Side-chain substitutions in a minibinder against a VOC domain-containing protein

The target is a VOC domain-containing protein.

Target sequence: MQFRVARHTNQINEIRDFYIKVLNFEILGEFKNHNGYDGIFIGKTDLSWHLEFTTTHENINHHFDEDDCLVFYPTTQQEYDEIIERLELHQIKPIKSKNPYWNENGISFLDPDGFVVIVSPLRIK

Starting binder: SPREAEIERNAERILDRLERSRGEARYYDMYNFDVPTRADAEALKARTEEEARRRGVTDVEEVRVWFNPERGVAVVQLYRTEEALEAARR

The two are predicted to dock like this:
């Protein structure tokens, strides 16, 4: 099954830089002025899913619930370690998740829009 | 002091959690704490190391702490030895 998560952002360049530089994703494509929308697709070419971020040049107040999150499960120890190193390099500091499950099952932090992102040490098959 | 006692309890919780998690499929053992200051985060790291020594823990190579001063949050991560990681992959 193919899958996409799509979200509006007021700061598409900062969002792009975060997911590429911290989470080591790639730009899969982009578009400009498609019915007033600019957008980017972020992921990796070997994945069945990707992220889409769009902007309309209109500043929108985004309100996210503390329970709204993206959870990423690295597939190797090296991938996990590199993400942790990049978080430190870019001075992105941990936050505490509202759901106590994540107290021992993930490192939580914010993307540039203040959306919760979690990187989990769990090995998911 | 009450703060020192809390740090000791949290160090004990970390090692108790390590005992429960050894059979789980994970790369690292980690736990998030509300911690008001960097000094308390460093004290938590040091007390965790001391508690591991006191319990005779041999499968942890390093304890690392990441501290967020704006949120008062510390993440403590236990780095297992290479032997323990190889065993968990099997």
């Amino acid at each position: 099954m193919q899958f996409r998560v799509a979200r509006h952002t007021n700061q598409i360049n900062e969002i792009r830089d975060f997911y590429i530089k911290v989470l080591n994703f790639e730009i899969l494509g982009e578009f400009k002025n498609h019915n007033g929308y600019d957008g980017i697709f972020i992921g990796k070419t070997d994945l069945s899913w990707h992220l889409e971020f769009t902007t309309t040049h209109e500043n929108i107040n985004h309100h996210f619930d503390e329970d709204d999150c993206l959870v990423f499960y690295p597939t190797t120890q090296q991938e996990y370690d590199e993400i942790i190193e990049r978080l430190e390099l870019h001075q992105i500091k941990p936050i505490k998740s509202k759901n106590p499950y994540w107290n021992e099952n993930g490192i939580s932090f914010l993307d540039p829009d203040g959306f919760v992102v979690i990187v989990s040490p769990l090995r998911i098959k | 002091s009450p703060r020192e006692a809390e740090i000791e309890r949290n160090a004990e919780r970390i090692l108790d959690r390590l005992e429960r998690s050894r059979g789980e499929a994970r790369y690292y053992d980690m736990y998030n704490f509300d911690v008001p200051t960097r000094a308390d985060a460093e004290a938590l790291k040091a007390r965790t190391e001391e508690e591991a020594r006191r319990r005779g823990v041999t499968d942890v190579e390093e304890v690392r702490v990441w501290f967020n001063p704006e949120r008062g949050v510390a993440v403590v991560q236990l780095y297992r030895t290479e032997e323990a990681l190889e065993a968990a992959r099997r």

All structures and outcomes described here are computed predictions, and none has been measured in an experiment.

What happens when the starting binder takes F67Y and Q77M together?

Result: The mutant ranks lower, so the start remains the incumbent, the best design so far. Binder Phe67, on strand 2, only grazes target Lys93, while binder Gln77, on strand 3, hydrogen-bonds to target Tyr80. The mutant cannot be placed reliably on the target, and neither substitution can be singled out.

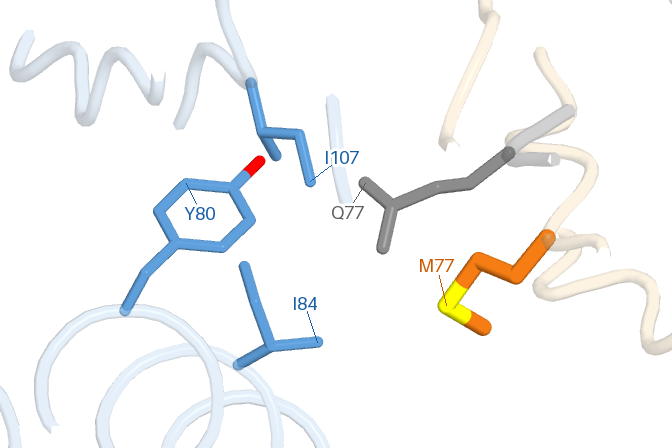
Q77M beside target Tyr80, Ile84 and Ile107, with the old side chain gray, the new one orange and target residues blue. Only one of the repeated predictions is pictured each time, with dashes for its possible hydrogen bonds; the text counts only contacts that most of the models share.

What does A25D do in the binder loop before strand 1?

Result: Computed binding goes up, and this mutant becomes the incumbent. Asp25 keeps alanine's backbone hydrogen bond with target Arg123 and adds packing and a salt bridge to it. Pairing opposite charges probably explains the gain.

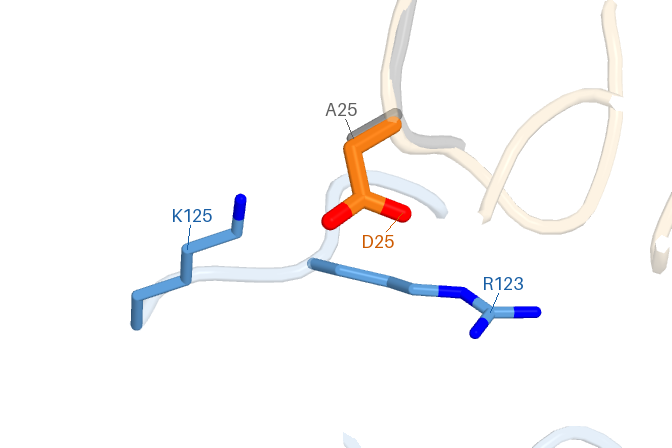
A25D with target Arg123 and Lys125.

How does F67E fare?

Result: It ranks far lower, with no dependable bound structure. The faint contact between binder Phe67 and target Lys93 does not explain this. The ring may instead support the binder's own fold, which a charged glutamate would do poorly.

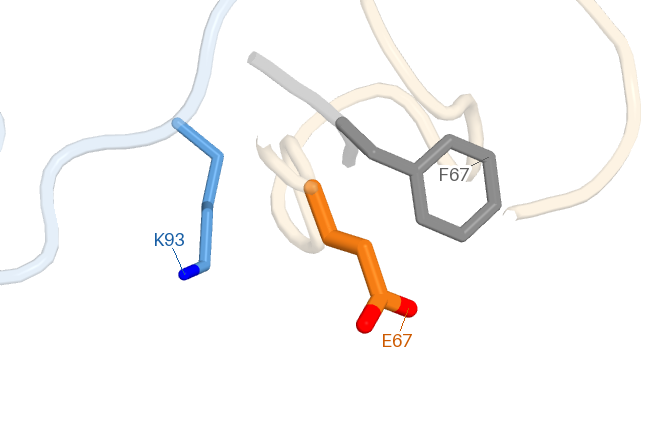
F67E, overlaid on the earlier design's pose, near target Lys93.

What about M30P, in the binder's strand 1?

Result: It is predicted to bind far worse. Met30 lies against target residues Glu104 through Ile107 and Pro121, whereas the mutant has no reliable placement. Proline lacks methionine's reach and backbone NH, so it probably costs both packing and strand geometry.

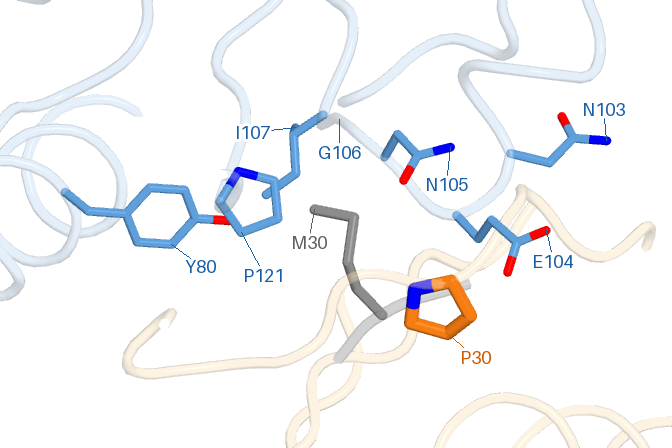
M30P, overlaid on the earlier design's pose, with target Tyr80, Asn103 through Ile107, and Pro121.

How do N32M and W66Y act together?

Result: Computed binding drops steeply, and the mutant's position on the target is uncertain. Binder Asn32, on strand 1, hydrogen-bonds to the target backbone at Trp102, Asn103 and Gly106, which methionine's side chain cannot reproduce. Binder Trp66, on strand 2, covers target Leu87, Glu88, Pro94 and Ile107. Disturbing either patch could be responsible.

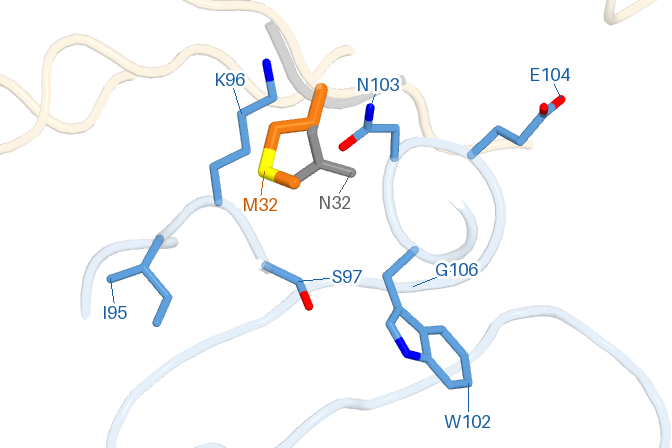
N32M, overlaid on the earlier design's pose, near target Lys96, Trp102, Asn103 and Gly106.

What follows from Q77L and Y79K, both on the binder's strand 3?

Result: The mutant ranks far higher and is the new incumbent. Binder Leu77 gives up glutamine's hydrogen bond and packing with target Tyr80 and rests against target Ile107. Where binder Tyr79 hardly reached target Asp81, Lys79 forms a salt bridge with it and also contacts target Gln77. Nearby, binder Tyr28 leaves target Gln77 and gains Ile84. Hydrophobic contact and charge pairing are both plausible contributors, but their shares are unknown.

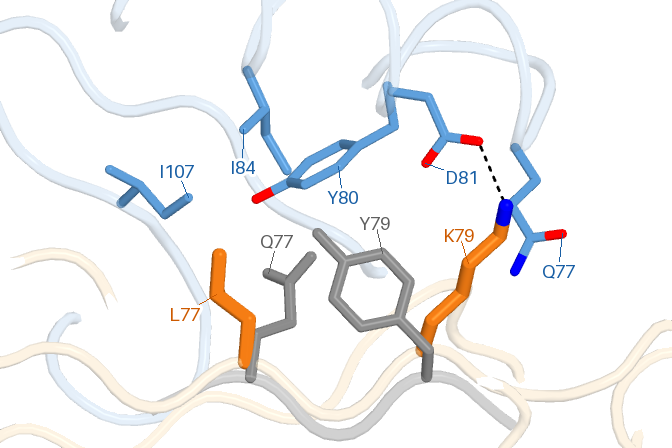
Q77L and Y79K with target Gln77, Tyr80, Asp81, Ile84 and Ile107.

Where does F33A with R89K rank?

Result: It ranks far below the incumbent. Binder Arg89, on helix 3, touches target Arg123 despite their like charges, while Lys89 makes no lasting contact. Binder position 33 has no lasting target contact with either side chain, yet the binder shifts and its Tyr27 loses hydrogen bonds to target Pro74 and Gln77. Removing the ring may loosen the fold, though the pair leaves the cause open.

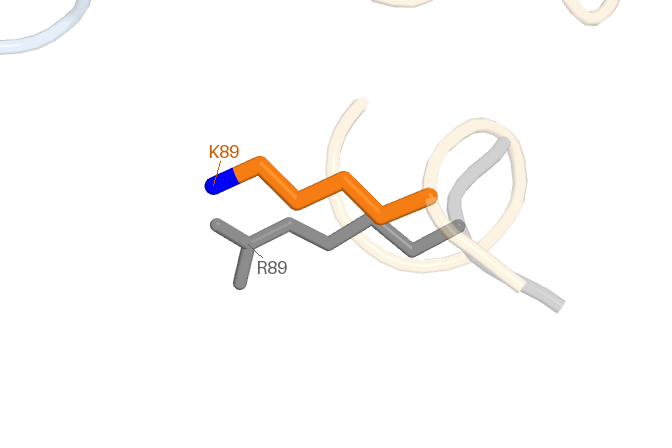
R89K, with the old binder overlaid on the new pose and no target residue near enough to draw.

What is the effect of Y28R, on strand 1?

Result: It is predicted to weaken binding greatly. Binder Tyr28 sits against target Tyr80 and Ile84 and hydrogen-bonds to Asp81. Arginine keeps Tyr80 and forms a salt bridge with Asp81 but loses Ile84, and binder Leu77 comes off target Ile107. A charge pair apparently cannot replace the ring's fit against this helix.

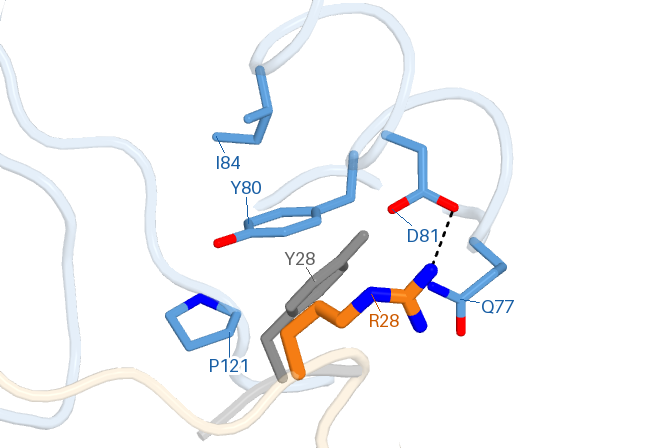
Y28R with target Gln77, Tyr80, Asp81, Ile84 and Pro121.

How does the binder respond to D25A and W66L?

Result: It is predicted to bind better, and both substitutions carry forward. Binder Ala25 loses the salt bridge to target Arg123 but keeps the backbone bond. Binder Leu66 retains target Glu88, Pro94 and Ile107 while releasing Leu87. Binder Met30 now reaches target Tyr80, and binder Asn32 hydrogen-bonds to target Ile95 and Lys96. The strands may seat better, but neither substitution is tested alone in this background.

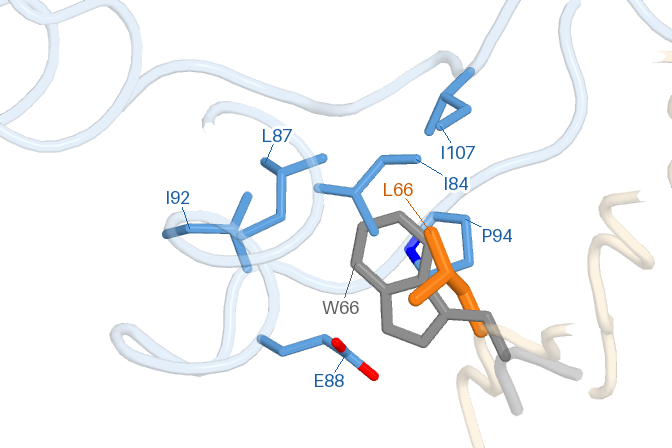
W66L with target Ile84, Leu87, Glu88, Ile92, Pro94 and Ile107.

What does M30P do when paired with E49D?

Result: Computed binding falls sharply. Binder Pro30 still touches target Glu104, Gly106 and Pro121 and adds Asn105, but loses Tyr80 and Ile107. Binder position 49, on helix 2, has no persistent target contact before or after. Proline is the likelier cause, given its earlier result alone.

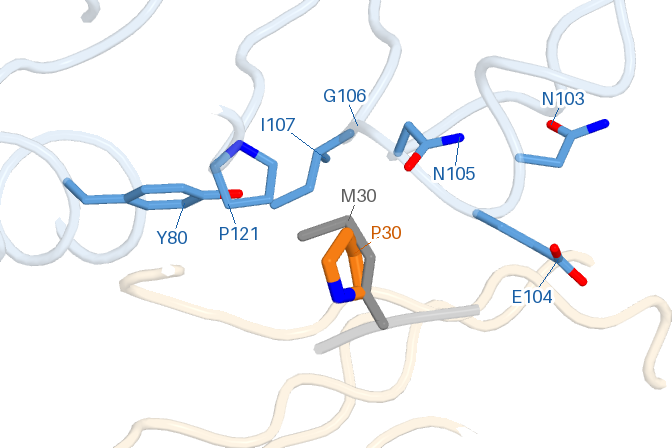
M30P with target Tyr80, Asn103 through Ile107, and Pro121.

What comes of L85Q and R89Y, on helix 3?

Result: The pair is predicted to be harmless, ranking about level, and the incumbent stays. Binder Gln85 hydrogen-bonds to target Gln77 where leucine packed against it. Binder Tyr89 removes the like-charge pairing with target Arg123 and touches both it and Lys125. Losses elsewhere, including binder Met30 against target Tyr80, may offset these gains.

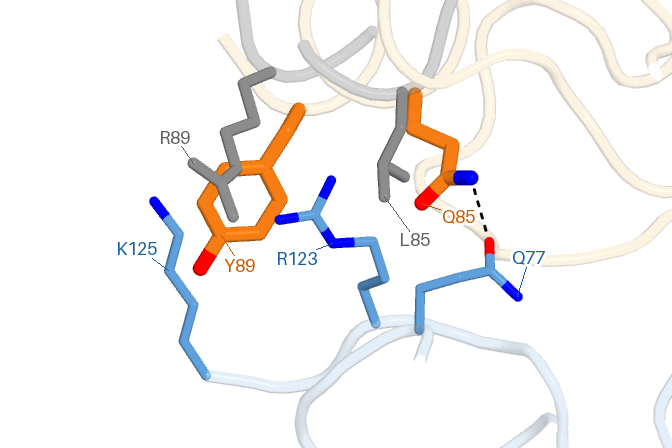
L85Q and R89Y with target Gln77, Arg123 and Lys125.

How do R26T and Y28E compare with the incumbent?

Result: This mutant is predicted to bind worse. Binder loop residue Arg26 hydrogen-bonds to target Asn105 and the Glu104 backbone and touches Leu122; threonine bonds to the Pro121 backbone instead. Binder Glu28 hydrogen-bonds to target Tyr80 but loses Ile84 and Asp81. An acid near Asp81 may be unfavorable, though either substitution could contribute.

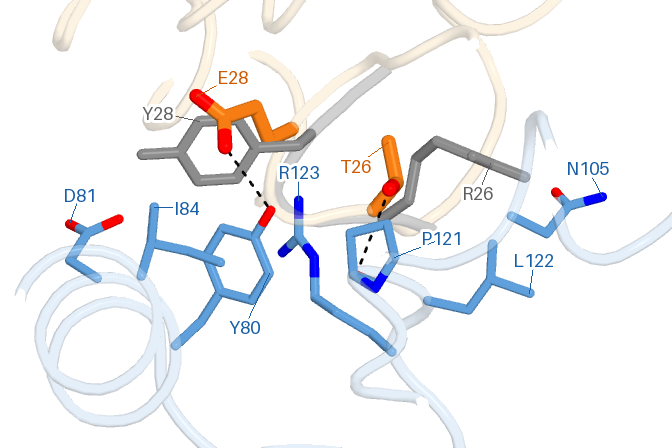
R26T and Y28E with target Tyr80, Asp81, Ile84, Asn105 and Pro121 through Arg123.

What does R64M change on strand 2?

Result: It is predicted to be very harmful. Binder Arg64 lies along target Ile84 and forms a salt bridge with Glu88, whereas methionine only brushes Ile84. Binder Asn32 also loses backbone bonds to target Lys96 and Asn103. The charge pair seems to anchor this side of the interface.

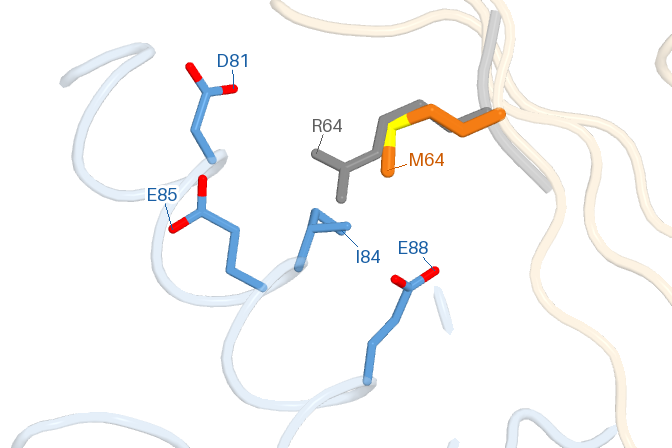
R64M with target Asp81, Ile84, Glu85 and Glu88.

And M30T?

Result: The mutant ranks much lower. Binder Thr30 only skims target Asn103, Glu104 and Gly106, losing methionine's contacts with Tyr80, Ile107 and Pro121, and the preceding binder loop loses hydrogen bonds. As with proline, the side chain appears too short to fill this hydrophobic space.

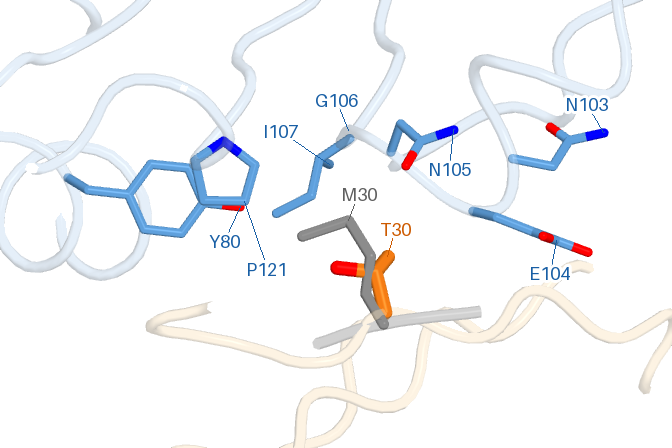
M30T with target Tyr80, Asn103 through Ile107, and Pro121.

What happens with N32A?

Result: Computed binding is essentially unchanged, and the incumbent is kept. Binder Ala32 loses asparagine's contacts with target Ile95 and Lys96 but retains packing and the backbone hydrogen bond with Asn103. The main chain seems to matter more here than the side-chain amide.

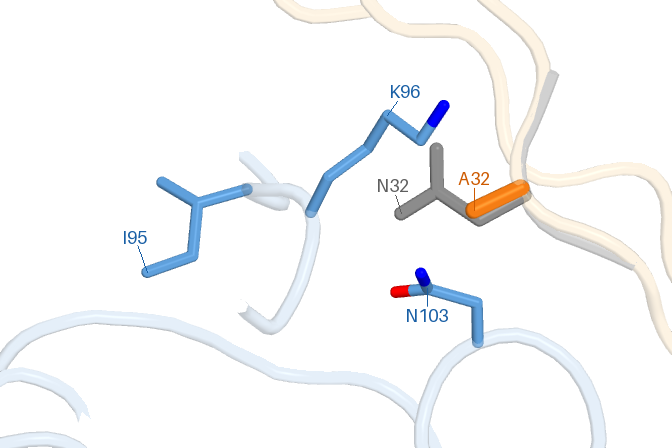
N32A with target Ile95, Lys96 and Asn103.

How does A25F with N32T turn out?

Result: The pair is predicted to weaken binding severely. Binder Phe25 touches target Lys125 but loses the backbone bond with Arg123, and binder Tyr27 loses its bonds to target Thr75 and Thr76. Binder Thr32 keeps the backbone bond with target Asn103, though not the bonds to Ile95 and Lys96. A displaced loop is a plausible cause, but neither substitution is isolated.

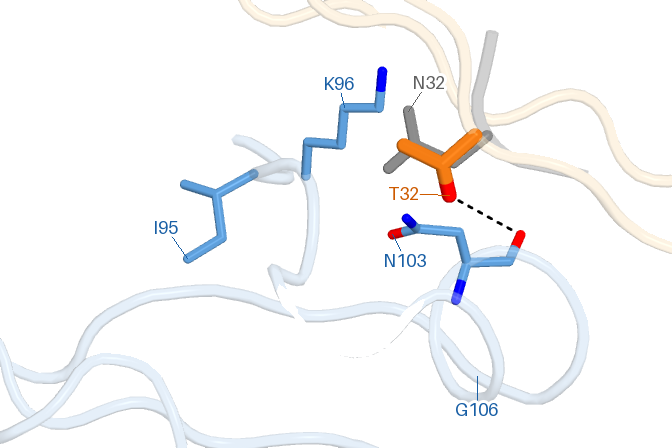
N32T with target Ile95, Lys96, Asn103 and Gly106.

What do N68L and E86R do together?

Result: Computed binding goes far down. Binder Asn68, on strand 2, hydrogen-bonds to the backbone of target Pro94. Leucine spreads across target Gln91 through Pro94 but cannot make that bond. Binder position 86, on helix 3, makes no stable target contact either way. The lost bond may matter, although an indirect effect of Arg86 remains possible.

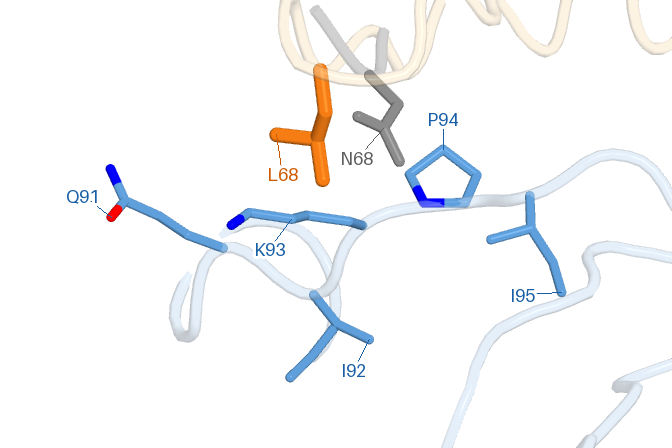
N68L with target Gln91 through Ile95.

The best design overall is the incumbent formed by D25A and W66L. It ranks far above the start and, with position 25 back to alanine, differs from it by W66L, Q77L and Y79K.

Final binder: SPREAEIERNAERILDRLERSRGEARYYDMYNFDVPTRADAEALKARTEEEARRRGVTDVEEVRVLFNPERGVAVVLLKRTEEALEAARR

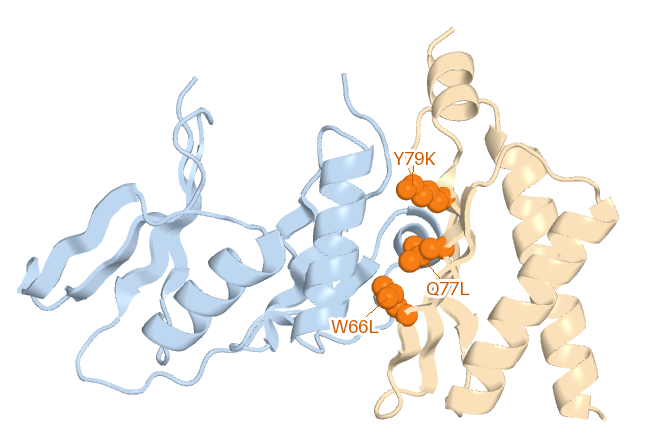
The final complex, with the target pale blue, the binder pale orange and side chains that differ from the start as orange spheres.

Against this target, the predictions favor a hydrophobic center: a long, flexible Met30 reaching target Tyr80, Ile107 and Pro121, an aromatic Tyr28 against target Tyr80 and Ile84, and leucines at binder positions 66 and 77 beside target Ile107. They favor positive side chains facing the target's acidic helix, with binder Arg64 at Glu88 and binder Lys79 at Asp81. Support for both leucines and Lys79 comes only from paired substitutions.

The favored designs also hydrogen-bond to the target backbone through binder positions 25, 26, 27, 32 and 68. Alanine or aspartate suits position 25, asparagine or alanine suits 32, and Arg26, Tyr27 and Asn68 are retained. The predictions disfavor proline or threonine at binder position 30, a charged replacement for Tyr28, methionine at 64 and glutamate at 67. Less certainly, they disfavor a bulky ring at 25, leucine at 68 and removal of Phe33.